# Side-chain swaps in a minibinder against a stress-response A/B barrel protein

The binder covers a mostly helical surface of its target, a stress-response A/B barrel domain-containing protein from Flammeovirgaceae. Acidic and polar side chains lie at one end of this surface, valines run along the middle, and at the other end the helices meet hydrophobic residues of the β-sheet.

Target sequence, possibly one domain of the full protein: MINHTVLFKLKEETTATQKQELIDALQALGGKIDELKEIQVKENFSDRSKGFDVVLYSIFDSKADLESYQVHPAHVKVVGENVKPILADILVADIEY

Starting minibinder, 78 residues: GNDANLSPAQAGRRMRRYRRMIKASDSVPRLQRILARLLRLKKFTIGHPRLARLFSRVSAMLVRKIKRLLRANGMEII

A model of the two together, with the target as the first chain:
């Protein structure tokens, strides 16, 4: 099993509407990509978040499934339309268990 | 369409055809459609180690090619 966790730091000028659209678009990938076994996209409520306000938690059966997800047309579309315009920084943790 | 029961030999022939198509195309949308079709063949590899290795090699080659083309067009991989 693979856990793919992404922390997003958004540009300072990002609106609440843009943040919610990002969360919704990423969450909707769960219905579009078969290899994406679980996905949760939530706001980070920690006072130690260091500005990484949105967290994506996801589960895949294998590293190969994670890689096919990354090139899936639905994922590529969300990255280009909802992530890239508002992304200031990203941190990714990929763990096998 | 083509989600009928396939023998291991039939599935292998399709994977090799997809491999040739992958080598012949630099179209990301076409390569993504090939990936969707290739992934539907994964179930036929259960219990067939040689076929599973072929599946893994072809899918890895395809993903690497798509990633390379996306990066060449300024798209980050997340």
């Amino acid at each position: 099993m693979i856990n793919h966790t992404v922390l997003f730091k958004l540009k300072e000028e990002t609106t609440a509407t843009q943040k919610q659209e990002l969360i919704d678009a990423l969450q909707a990938l769960g219905g579009k990509i078969d290899e994406l076994k679980e996905i949760q996209v939530k706001e980070n409520f920690s006072d130690r978040s260091k500005g990484f306000d949105v967290v994506l938690y996801s589960i895949f059966d294998s590293k190969a499934d994670l890689e096919s997800y990354q090139v899936h047309p639905a994922h590529v579309k969300v990255v280009g339309e909802n992530v890239k315009p508002i992304l200031a920084d990203i941190l990714v943790a990929d763990i096998e268990y | 369409g083509n989600d009928a029961n396939l023998s291991p030999a039939q599935a292998g022939r399709r994977m090799r055809r997809y491999r040739r198509m992958i080598k012949a195309s630099d179209s990301v949308p076409r390569l993504q459609r090939i990936l969707a079709r290739l992934l539907r063949l994964k179930k036929f590899t259960i219990g067939h180690p040689r076929l599973a290795r072929l599946f893994s090699r072809v899918s890895a080659m395809l993903v690497r090619k798509i990633k390379r083309l996306l990066r060449a067009n300024g798209m980050e991989i997340i």

At the start, binder helix 2 sets Q32, L35 and K42 against the target between D65 and P73. Binder helix 3 surrounds target V71 with V63, I66 and K67, and the binder's C-terminal loop reaches toward the sheet.

All structures are computer models, and every effect on binding is predicted from them, not measured. Each design carries one swap in the binder and is compared with the reference, the best design so far.

## 1. I78A

I78A ranks worse than the starting design. Isoleucine, the binder's last residue, sits among target V6, V79, V83 and I90, and its backbone hydrogen-bonds to target H75. Alanine only grazes target I90 and V92. Binder I77 picks up contact with target H75, but the salt bridge from binder K42 to target D65 disappears. A methyl group is probably too small for this hydrophobic pocket.

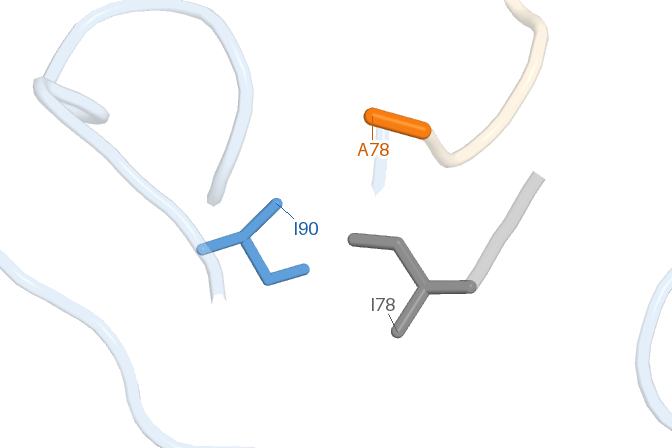
I78A near target I90, with the old binder laid onto the new pose, the old side chain gray, the new one orange and the target residue blue. Dashes in these pictures mark polar contacts in a single prediction; the text counts only contacts that most of the models share.

## 2. I66W

The predicted effect of I66W is strongly negative. Isoleucine on helix 3 rests against target V71, whereas the tryptophan design cannot be placed reliably on the target. The indole may be too bulky for the space between the helices, though there are no dependable new contacts to confirm this.

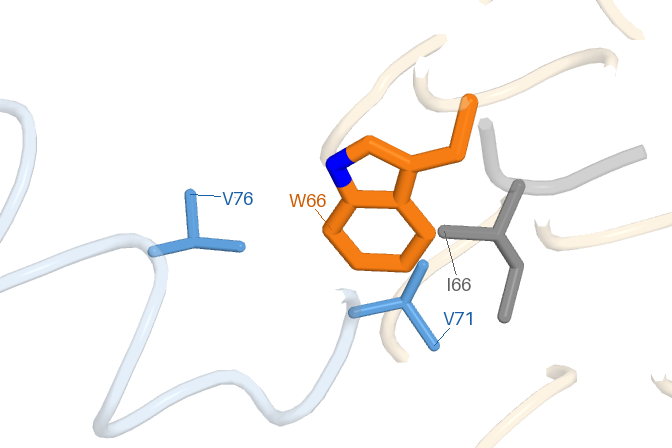
I66W with target V71 and V76.

## 3. I78F

Predicted affinity is higher with I78F. Phenylalanine keeps isoleucine's contacts with target V6, V79, V83 and I90 and the backbone hydrogen bond to H75, and it also packs against target F8 and H75. The larger, flat side chain plausibly fills more of the pocket and meets its aromatic lining. This design becomes the reference.

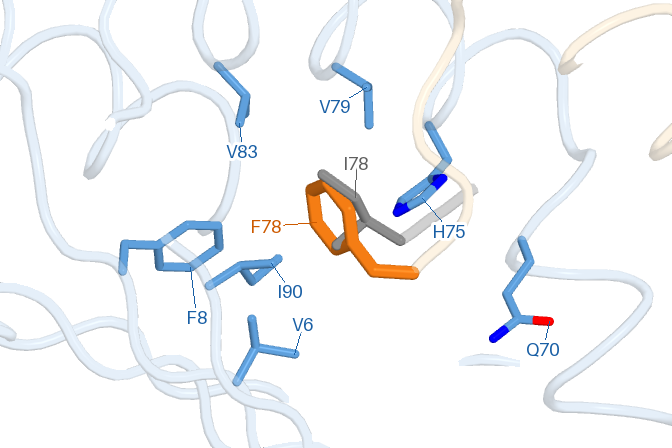
I78F among target V6, F8, Q70, H75, V79, V83 and I90.

## 4. G74I

G74I ranks far worse. The glycine lies just past helix 3, where its backbone hydrogen-bonds to target K84. With isoleucine, no trustworthy arrangement of the complex emerges. Glycine can adopt backbone angles that β-branched residues strongly resist, so the swap may disrupt the turn that leads the terminal loop onto the target.

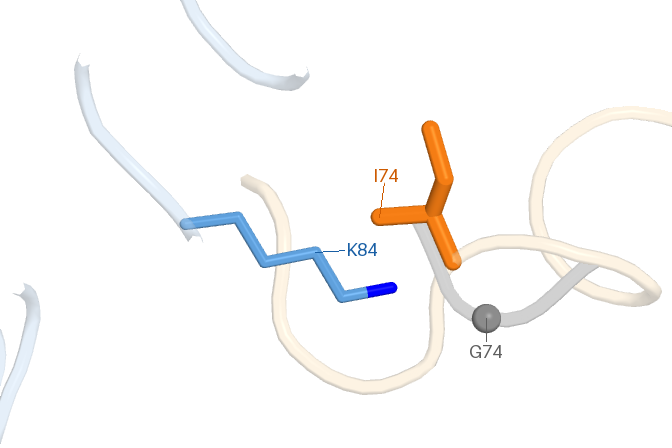
G74I beside target K84.

## 5. Q32N

Q32N is computed to be highly unfavorable. Glutamine on helix 2 hydrogen-bonds to the backbone of target V71 and lies against target P73. The asparagine design has no well-defined position on the target. Asparagine offers the same amide on a chain one carbon shorter, which suggests that reach matters here.

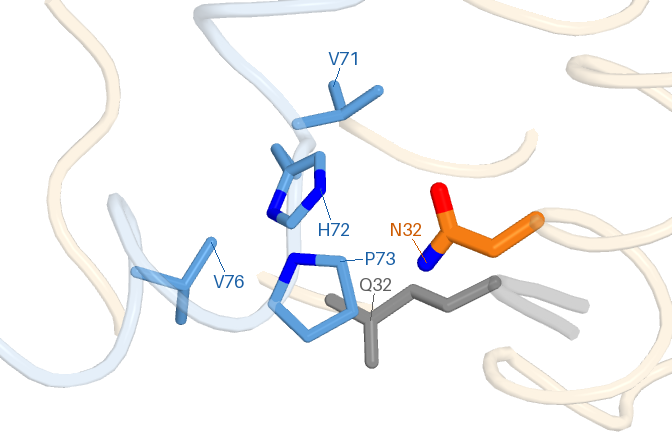
Q32N with target V71, H72, P73 and V76.

## 6. Q32W

With Q32W, predicted affinity is lower. Like glutamine, tryptophan hydrogen-bonds to the target V71 backbone and touches P73, and it extends to target V76 as well. However, binder F78 stops packing against target H75. A donor that reaches the backbone may explain why tryptophan costs less than asparagine, while its bulk may shift the binder enough to disturb the pocket.

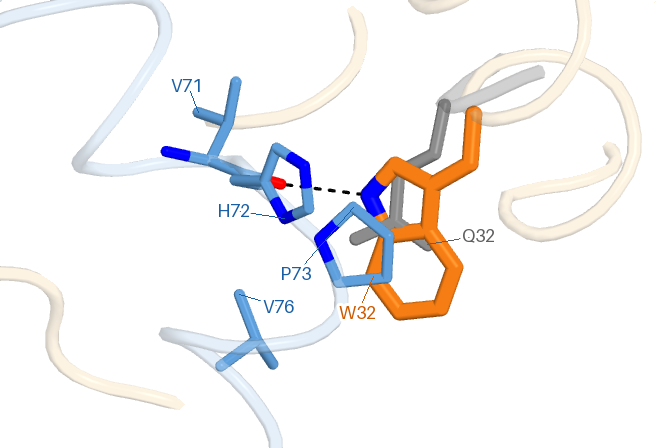
Q32W with target V71, H72, P73 and V76.

## 7. G74M

G74M has a negative predicted effect. The backbone hydrogen bond to target K84 survives, but neighboring binder M75 loses its packing against target V79 and G80. Unbranched methionine is less damaging than isoleucine, yet both results fit a turn that works best without a side chain. The reference still carries only I78F.

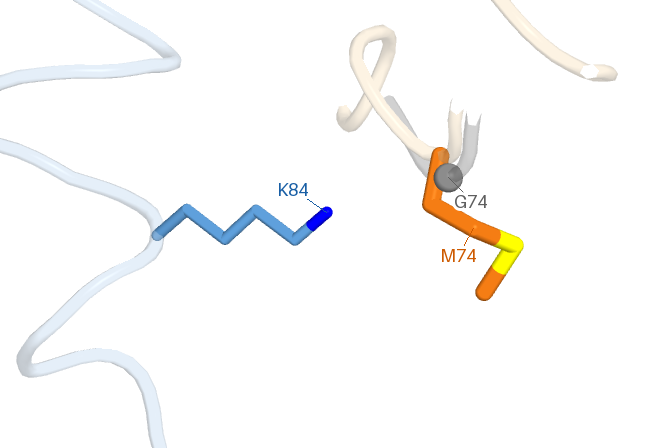
G74M beside target K84.

## 8. S59H

S59H ranks far better. Serine at this helix 3 position makes no consistent contact with the target, while histidine lies against target A64 and hydrogen-bonds to target S68. The imidazole appears to span a gap that serine cannot, offering a flat face to the alanine and a polar nitrogen to the serine. The reference is now S59H+I78F.

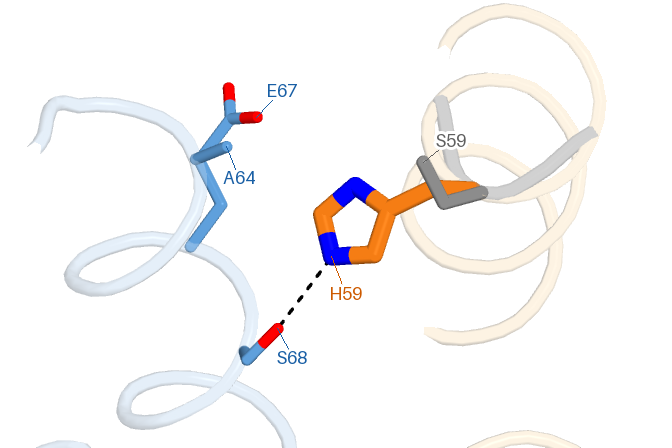
S59H with target A64, E67 and S68.

## 9. H59Q

H59Q is computed to be unfavorable. Glutamine keeps a hydrogen bond to target S68, but replaces the packing against target A64 with a hydrogen bond to that residue's backbone. Binder L35 also gains contact with target S68. The ring's packing seems to be worth more than an added polar bond from a flexible side chain, and histidine stays.

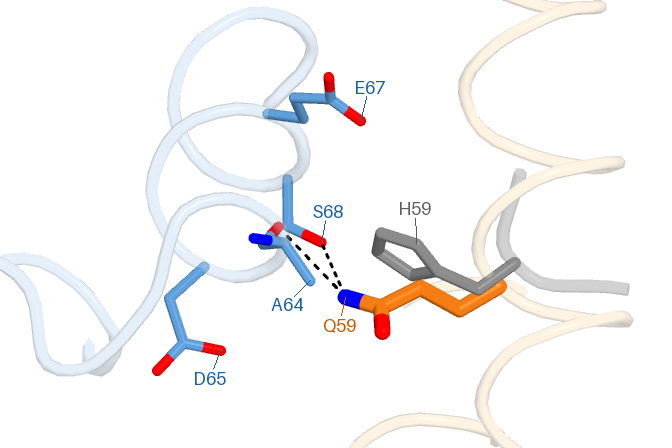
H59Q with target A64, D65, E67 and S68.

## 10. E76I

The predicted effect of E76I is positive. Glutamate in the terminal loop only brushes target V79, and isoleucine lightly touches both V79 and L87. Elsewhere, binder L35 settles against target S68. These light contacts explain little, but removing a charge from beside a hydrophobic patch may help. The swap is kept, making the reference S59H+E76I+I78F.

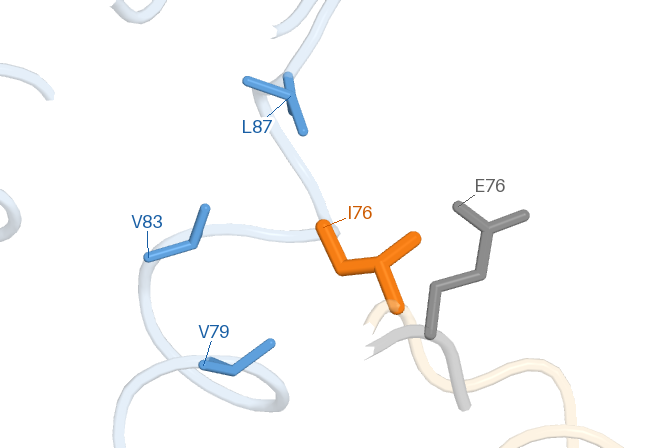
E76I near target V79, V83 and L87.

## 11. I77V

I77V leaves predicted affinity essentially unchanged. Isoleucine in the terminal loop packs against target Q70, which the shorter valine only skims, and binder L35 loses its packing with target S68. Neither contact appears decisive in this setting. The reference retains I77.

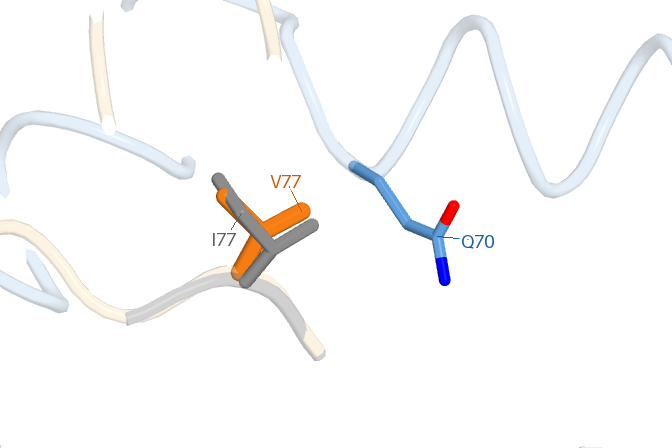
I77V beside target Q70.

## 12. F78I

F78I ranks about level with the reference. Restoring isoleucine gives up packing against target F8 and H75, but preserves the contacts with V6, V79, V83 and I90 and the backbone hydrogen bond to H75. The advantage of phenylalanine in design 3 does not reappear now that binder H59 and I76 are present, and the contacts do not say why. F78 is carried forward, although either large hydrophobic residue seems to serve.

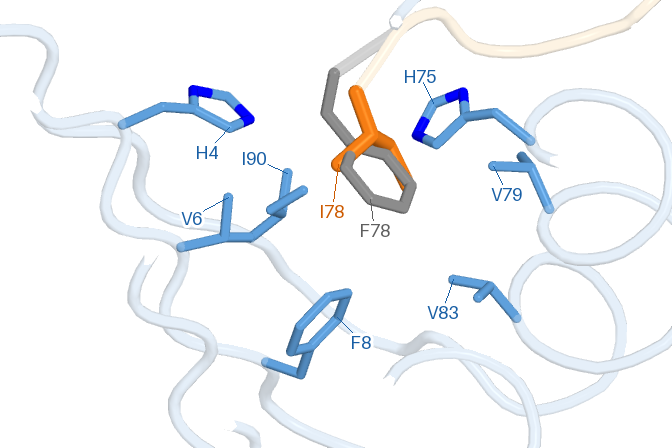
F78I among target H4, V6, F8, H75, V79, V83 and I90.

## 13. I76Y

Predicted affinity is lower for I76Y. Tyrosine keeps the glancing contact with target V79 but not the one with L87. Packing is also lost between binder L35 and target S68, and between binder F78 and target H75. Together with the glutamate result, this suggests a preference for a compact, nonpolar side chain at binder position 76.

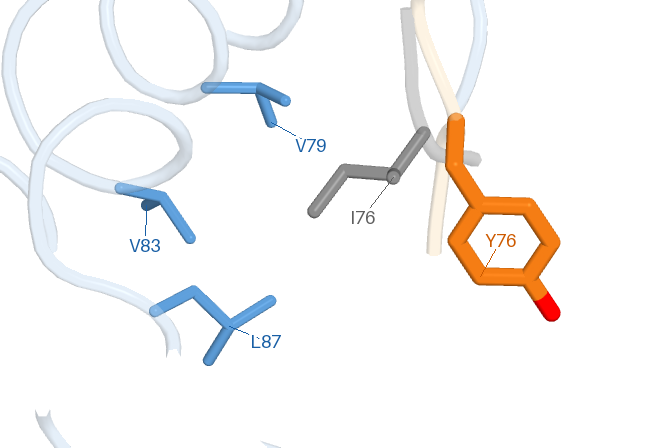
I76Y near target V79, V83 and L87.

## 14. I66V

I66V is computed to be roughly neutral. Valine rests on target V71 just as isoleucine does, so the extra carbon seems dispensable. Set beside the tryptophan result, this points to a site suited to modest aliphatic side chains. I66 remains in the reference.

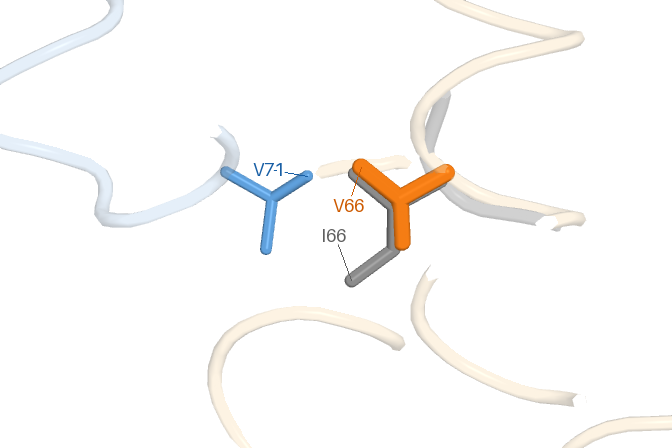
I66V beside target V71.

## 15. L39F

L39F ranks worse. Leucine on helix 2 makes only marginal contact with target E35 and S68. Phenylalanine presses against target D65, and the salt bridge between binder K67 and target E67 is lost. A nonpolar ring is a poor partner for a carboxylate, so the added contact probably fails to make up for the missing ion pair.

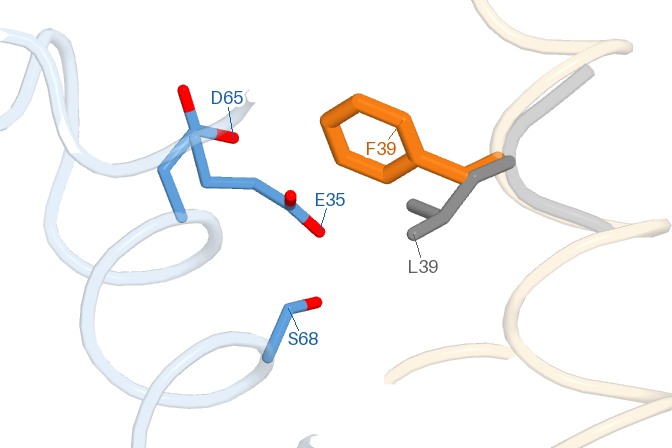
L39F with target E35, D65 and S68.

## 16. L35Y

Predicted affinity is much lower with L35Y. Leucine on helix 2 lies against target S68. Tyrosine keeps that contact, adds a hydrogen bond to S68 and reaches target V71, while binder F78 gains contact with target L26. However, the salt bridges from binder K42 to target D65 and from binder K67 to target E67 both vanish. The larger ring may push the helices out of their preferred alignment, at a cost that outweighs the new contacts.

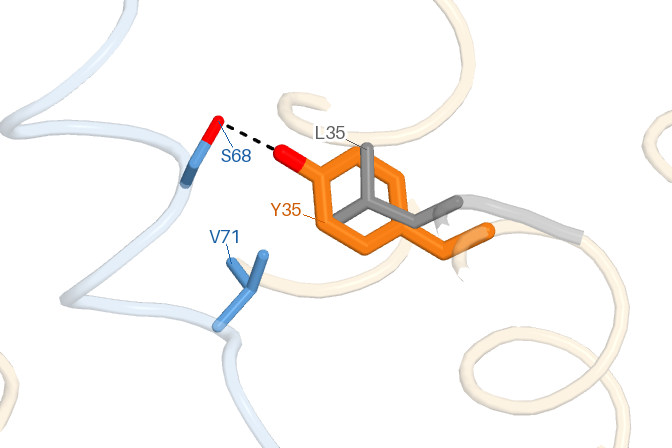
L35Y with target S68 and V71.

## 17. N73D

N73D has no appreciable predicted effect. At the end of helix 3, asparagine and aspartate alike make only faint contact with target K84. The new negative charge forms no salt bridge with that lysine, perhaps because it is too distant or too exposed to solvent. The swap is not kept.

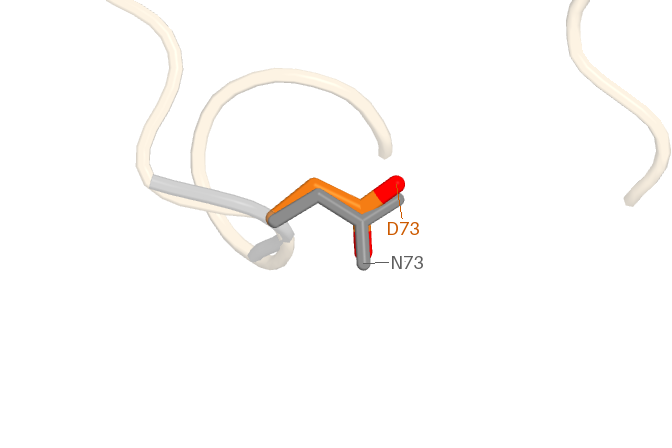
N73D on the binder, with no target residue close enough to be drawn.

## 18. H59S

H59S is computed to be unfavorable. Returning to serine removes the packing against target A64 and the hydrogen bond to target S68, leaving no persistent contact at this position. The direction agrees with design 8 and indicates that histidine still contributes with binder I76 in place.

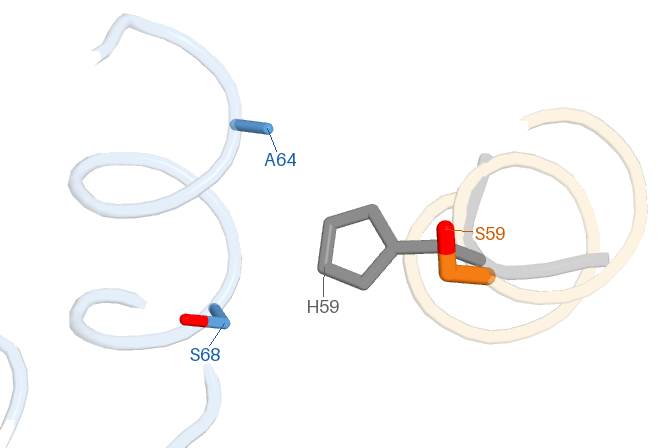
H59S with target A64 and S68.

## The final design and what the target favors

The best design overall is S59H+E76I+I78F. It ranks far better than the start, and its interface is predicted with confidence.

Final sequence: GNDANLSPAQAGRRMRRYRRMIKASDSVPRLQRILARLLRLKKFTIGHPRLARLFSRVHAMLVRKIKRLLRANGMIIF

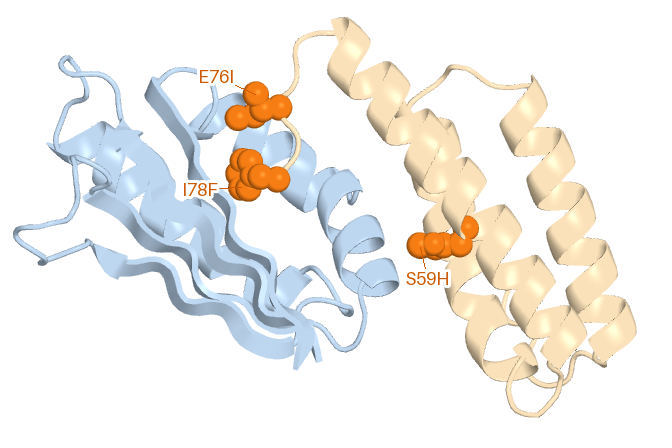
The whole final complex, with the target pale blue, the binder pale orange and the side chains that differ from the start as orange spheres.

Along the binder's helices, the predictions favor histidine at 59, where it both packs against target A64 and hydrogen-bonds to S68. They favor glutamine at 32 to reach the backbone of target V71, isoleucine or valine at 66 against that same residue, and leucine over the aromatics tried at 35 and 39. Binder K42 and K67 pair with target D65 and E67. Neither lysine is swapped directly, but every design that loses one of these salt bridges ranks worse.

In the binder's terminal loop, the predictions favor glycine at 74, a compact hydrophobic residue such as isoleucine at 76, and phenylalanine or isoleucine at 78 to fill the pocket between the target's helices and sheet. Binder positions 73 and 77 tolerate the conservative swaps tried.

The models disfavor a shorter amide at 32, a tiny side chain at 59 or 78, replacing the glycine at 74, and bulky aromatics at 32, 35, 39, 66 and 76. A larger side chain appears to help where there is room for it and the rest of the interface stays intact.